Q: The target is Ferredoxin-1 from Actinomycetes: MTMRVSADRTVCVGAGLCALTAPGVFDQDDDGIVTVLTAEPAADDDRRTAREAGHLCPSGAVRVVEDTE

The starting binder is a 76-residue minibinder: SRAHIRRLALRTFRAFRKAVVEEGVRDPRRYFRELMAIIRERAGLAAERVGVSPELARLFVDGTESYRRDFLRRYQ

Structure prediction before any mutation:
Amino acid sequence: MTMRVSADRTVCVGAGLCALTAPGVFDQDDDGIVTVLTAEPAADDDRRTAREAGHLCPSGAVRVVEDTE
Amino acid sequence: SRAHIRRLALRTFRAFRKAVVEEGVRDPRRYFRELMAIIRERAGLAAERVGVSPELARLFVDGTESYRRDFLRRYQ
Repeated sequence: MTMRVSADRTVCVGAGLCALTAPGVFDQDDDGIVTVLTAEPAADDDRRTAREAGHLCPSGAVRVVEDTE
Repeated sequence: SRAHIRRLALRTFRAFRKAVVEEGVRDPRRYFRELMAIIRERAGLAAERVGVSPELARLFVDGTESYRRDFLRRYQ
């Protein structure tokens, strides 16, 4: 069971919500555009917060995919 | 930490400034109001749903709002 996260930097509007919501998984570069710290978060807190960051992202830049196999 | 949140607020403002100056947002004051409303609402949801500290969420929102307000005062 794995979770993979990604972020489309061309879609990101720099609202900062993903880095606020899931600081163990996302950060911002100097221009406020999303960066991914870990593409496969393992800790339960990181998985839970990353999933919510995908829901809260205003531009849809953040994607979360869960693979049960 | 408060230092990390202040950095996020500044970087979030930089994205706003770039949109206004470089991308040609037509109505910067309306863009400011609309984006801040979304940010404020969703930062609150992060505090409620995933346990982000309400104090840190408020620090983030207030910080980036202050930078943007100061910028718009000088921009016009």

Where do they meet?

A: Binder helix 1 lies against target G14, A15, A19 and the acidic stretch D27 to D31. Helix 2 meets target L17, T21, E52 and L56, while helix 3 reaches G16 and L20. All structures and binding effects here are computed estimates, untested by experiment. Each round is compared with the reference, the best design so far.

Q: Binder R11 lies along target Q28 to D30, hydrogen-bonding to the Q28 backbone and forming a salt bridge with D30. What does R11Y do?

A: It is predicted to be tolerated, and the reference stays. Tyrosine loses both polar links but covers the same residues, which may compensate.

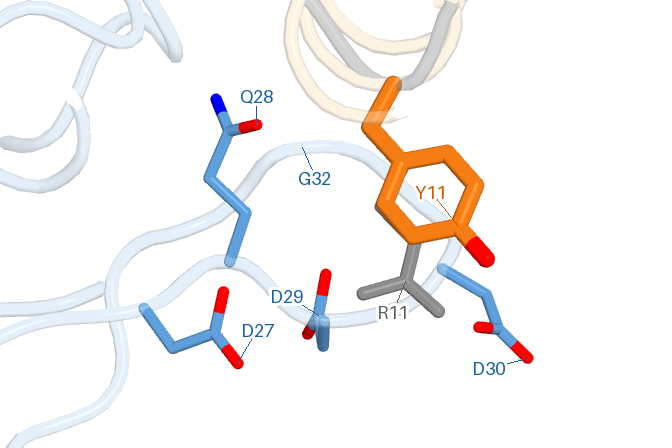
R11Y near target D27 to D30, with the old side chain gray, the new one orange and target residues blue. Throughout, dashed lines are the polar contacts of just the one model drawn; some don't hold up in repeat predictions, and the text doesn't count them.

Q: And A43D, in helix 2, where the alanine grazes target L17 and L20?

A: It ranks lower. The complex cannot be modeled confidently, so any explanation is tentative, but a charge probably suits these leucines poorly.

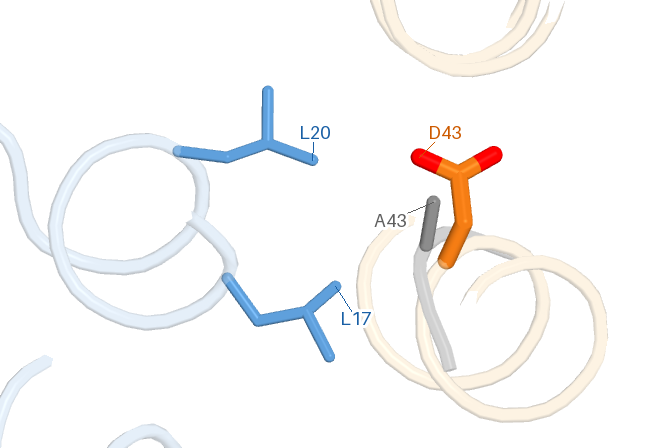
A43D beside target L17 and L20.

Q: Binder A15, in helix 1, rests against target G14. What about A15V?

A: Computed binding goes down. Valine also reaches target V13 and G32, but binder R14 loses contact with target D31. A branched side chain may crowd this close approach.

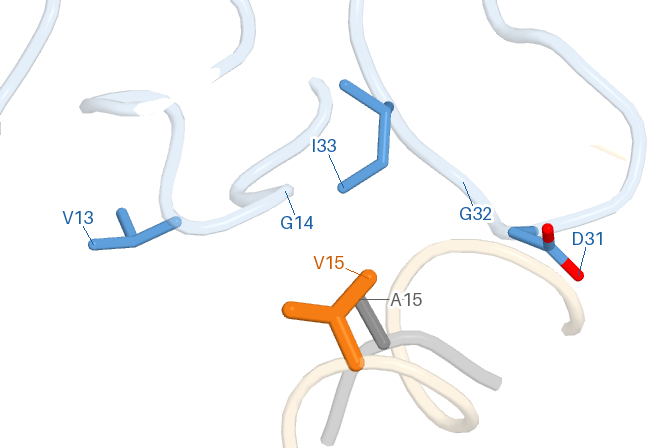
A15V with target V13, G14 and D31 to I33.

Q: In helix 2, I39 touches target A15. How does I39M fare?

A: It is favored by the calculation and becomes the reference. Methionine keeps that contact, and binder A15 gains one with target G32. A flexible, unbranched chain may let the surfaces settle together.

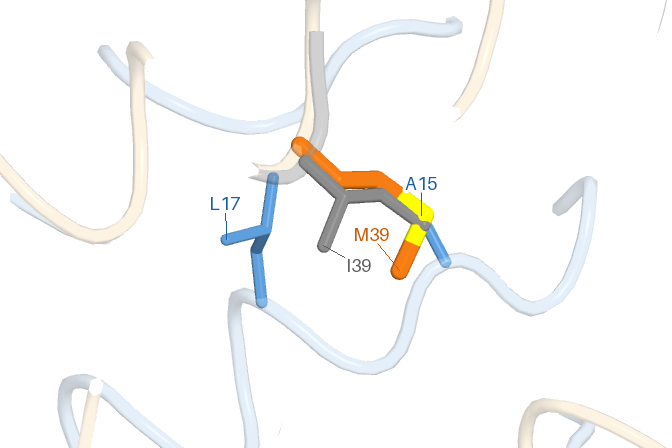
I39M near target A15 and L17.

Q: Binder R42 lies against target L17 and L56 and hydrogen-bonds to the backbones of target L56 and C57. What happens with R42T?

A: The mutation is computed to be unfavorable. Threonine touches both leucines but makes neither hydrogen bond, probably for lack of reach. Contacts shift too: binder I38 finds target P58, while helix 1 loses contacts with target G14 and A15.

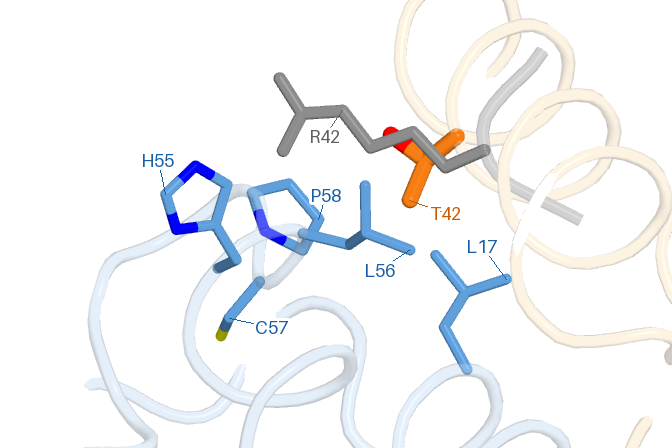
R42T with target L17 and H55 to P58.

Q: What of R11K, replacing the arginine that bonds to target Q28 and D30?

A: Computed binding is about level, so the reference stands. Lysine keeps the Q28 backbone bond and touches D29. The D30 salt bridge again looks dispensable.

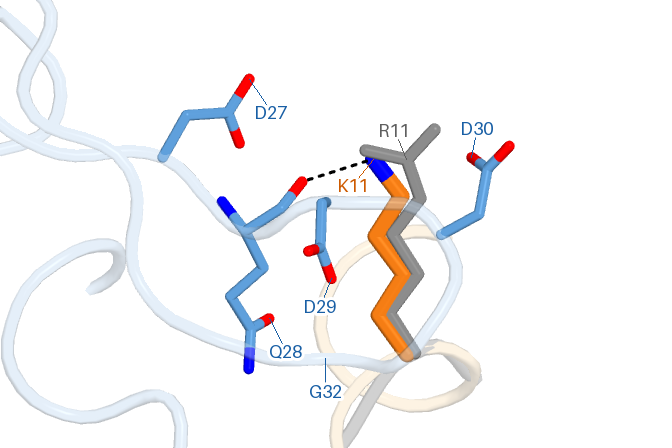
R11K alongside target D27 to D30.

Q: And R11H, at that same arginine along target Q28 to D30?

A: It is predicted to be very damaging. Histidine touches Q28 and D30 and bonds to the D29 backbone, but arginine's polar links go, as does binder R42's bond to target C57. Histidine may be too short to cover this stretch as tyrosine and lysine do.

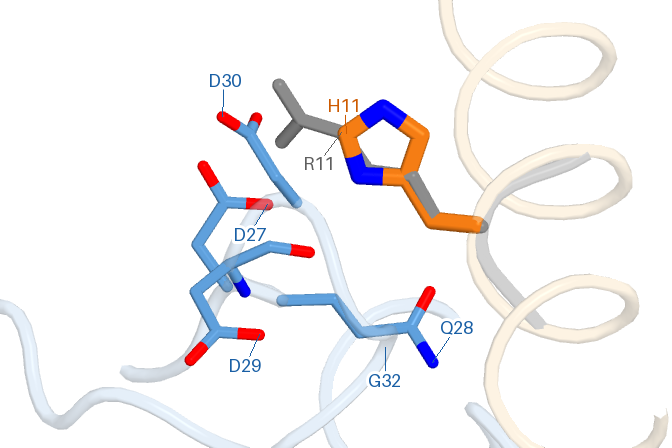
R11H facing target D27 to D30.

Q: Early in helix 1, H4 only brushes target D27. What does H4R bring?

A: Computed binding goes up, and R4 joins the reference. Arginine hydrogen-bonds to the backbones of target A19 and F26, touches P23 and forms a salt bridge with D27. Its length and positive charge seem well matched to these backbone oxygens and the nearby acid.

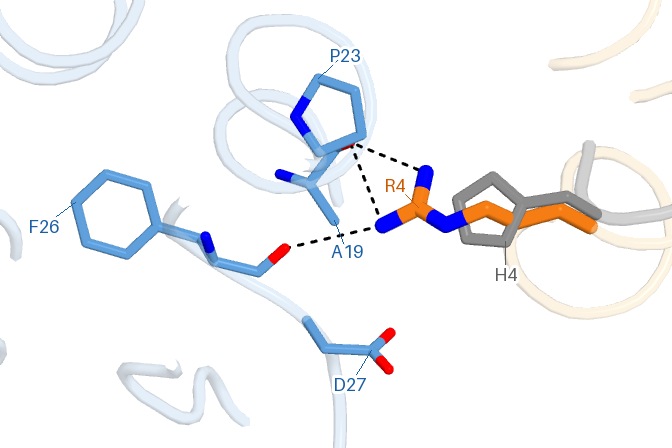
H4R with target A19, P23, F26 and D27.

Q: What if R4V replaces that arginine, which engages target A19, P23, F26 and D27?

A: It is disfavored by the calculation. Valine makes no lasting target contact, supporting the idea that this position benefits from a long, polar side chain.

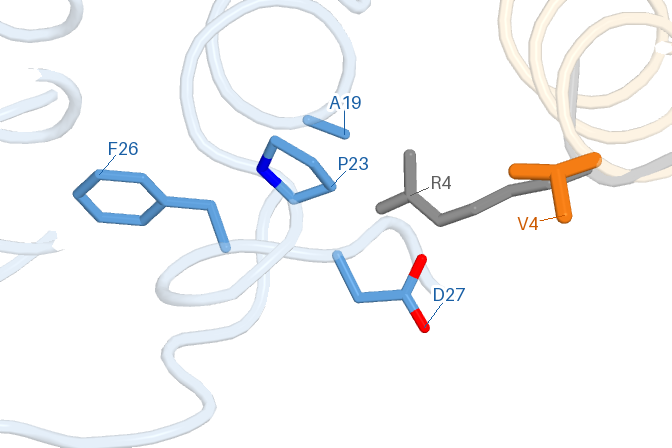
R4V near target A19, P23, F26 and D27.

Q: The binder's own L56, in helix 3, skims target L20. How about L56A?

A: It ranks higher and is carried forward. Alanine has the same marginal contact with L20, so the contacts do not explain the gain.

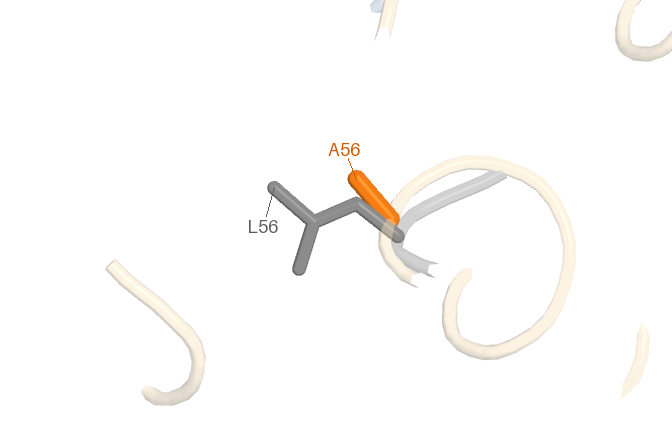
L56A in the binder, with no target residue close enough to draw.

Q: Binder R42 touches target L17 and L56, bonding to the latter's backbone. What does R42W do?

A: Computed binding goes down sharply. Tryptophan adds contacts with target G14, C18, C57 and P58 and a hydrogen bond to T21. Yet, like threonine, it loses the backbone bond and costs helix 1 contacts with target G14 and A15. Arginine may set how the whole binder sits.

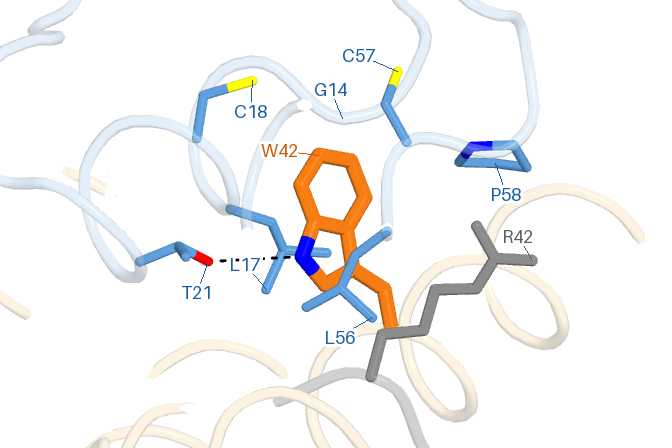
R42W among target G14, L17, C18, T21 and L56 to P58.

Q: And A43F, at the alanine lightly touching target L17 and L20?

A: It ranks far lower. Phenylalanine presses against both leucines, while contact with target T21 passes from binder A46 to V50. With aspartate also disfavored, there may be room here only for something small.

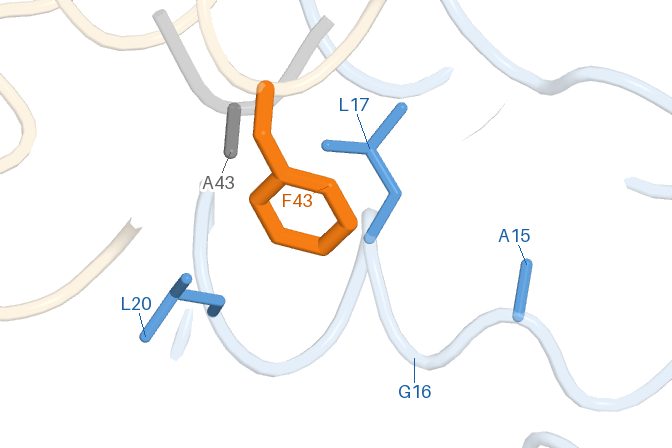
A43F beside target A15 to L17 and L20.

Q: In helix 3, A57 is just within reach of target L20. What about A57L?

A: It is computed to be unfavorable. Leucine gets no firmer hold on L20, and binder M39 and A46 lose contact with target A15 and T21, respectively. The bulk may nudge helix 2 aside.

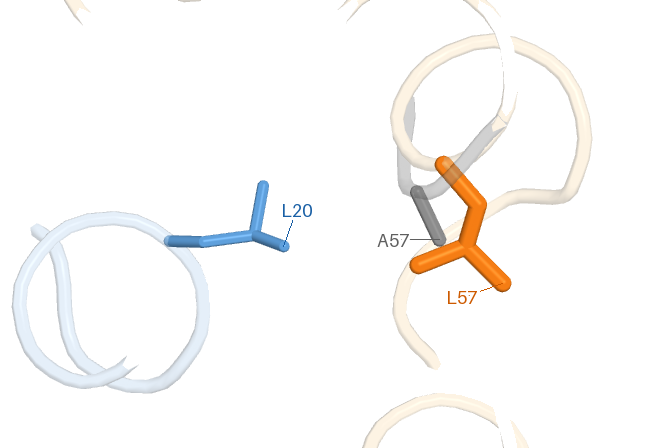
A57L near target L20.

Q: A3P/F32Y/R68M changes one residue in each binder helix, none in steady contact with the target. What follows?

A: The combination is predicted to be advantageous and becomes the reference. The new residues also stay off the target, and a backbone hydrogen bond between binder A15 and target D31 is lost. Contacts do not explain the gain, and no single mutation can be credited.

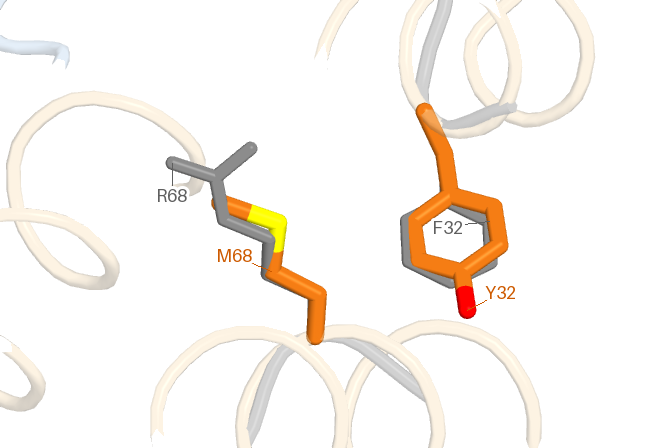
R68M and F32Y, with no target residue close enough to draw.

Q: R11 still bonds to target Q28 and D30. How does R11Y fare on this reference?

A: It ranks about the same and is not kept. Tyrosine covers target Q28 to D30, now with a hydrogen bond to D30, which may stand in for the salt bridge.

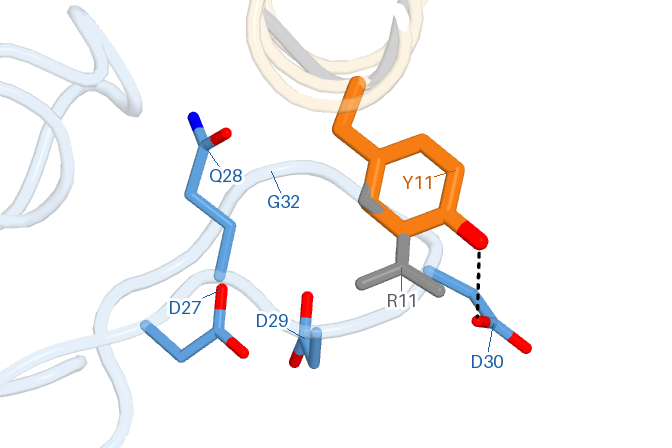
R11Y next to target D27 to D30.

Q: Binder R14 bonds to the target D30 backbone, binder A15 touches target G14, and F60 lies against target G16 and L20. What about R14K/A15R/F60T?

A: The set is strongly disfavored by the calculation. K14 keeps the bond and R15 adds target I33, but T60 loses G16 and only grazes L20. Crowding at position 15 and loss of the ring could both contribute, though their effects cannot be separated.

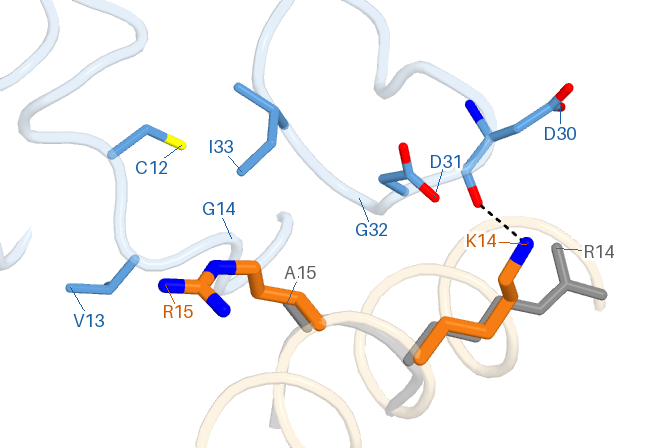
A15R and R14K with target C12 to G14 and D30 to I33.

Q: And I5Y/A15N/F60Y? Binder I5 brushes target L20, binder A15 meets target G14, and F60 covers target G16 and L20.

A: Together they are predicted to be very damaging. Y5 rests on target L20, N15 bonds to the target D31 backbone and Y60 to the target A15 backbone, while binder A46 loses target T21. The added bonds may not repay crowding or burying polar groups, but no one mutation can be blamed.

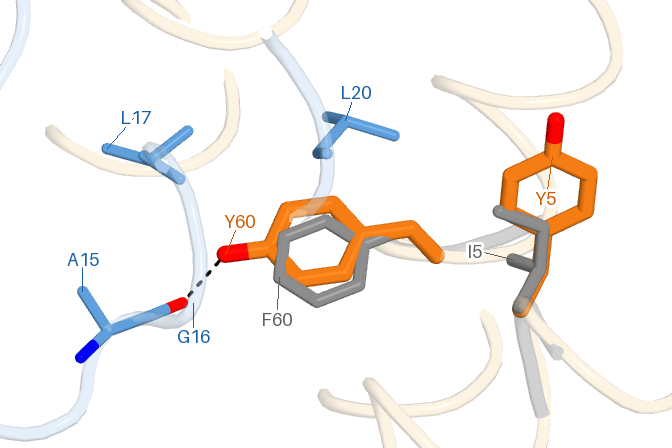
F60Y and I5Y near target A15 to L17 and L20.

Q: Which design is best overall?

A: The one carrying A3P/H4R/F32Y/I39M/L56A/R68M, which ranks far higher than the start and has a confidently predicted interface: SRPRIRRLALRTFRAFRKAVVEEGVRDPRRYYRELMAIMRERAGLAAERVGVSPEAARLFVDGTESYMRDFLRRYQ

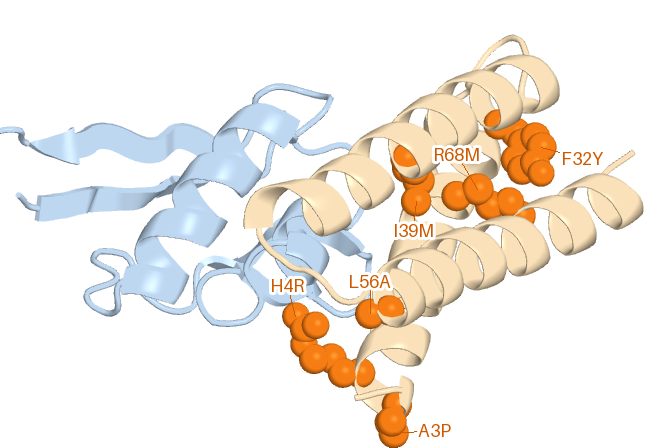
The final complex, target pale blue and binder pale orange, with side chains that differ from the start as orange spheres.

Q: What does this target want from a binder?

A: The predictions favor long, polar side chains along helix 1. In the final model, binder R4 bonds to the target A19 backbone, R7 pairs with target D27, and R11, T12 and R14 engage target Q28 to D30. Position 11 accepts arginine, lysine or tyrosine, but histidine is disfavored.

In helix 2, they favor R42, which lies across target L17 and L56 and bonds to the backbone, while binder R49 pairs with target E52. Nonpolar binder L8, V52 and F60 cover target L20, though none was varied alone. Methionine is preferred to isoleucine at binder position 39, and alanine does best among the residues tried at 15, 43, 56 and 57. The predictions argue against bulk at those positions, charge at 43, and giving up R4 or R42, even when a replacement touches more of the target.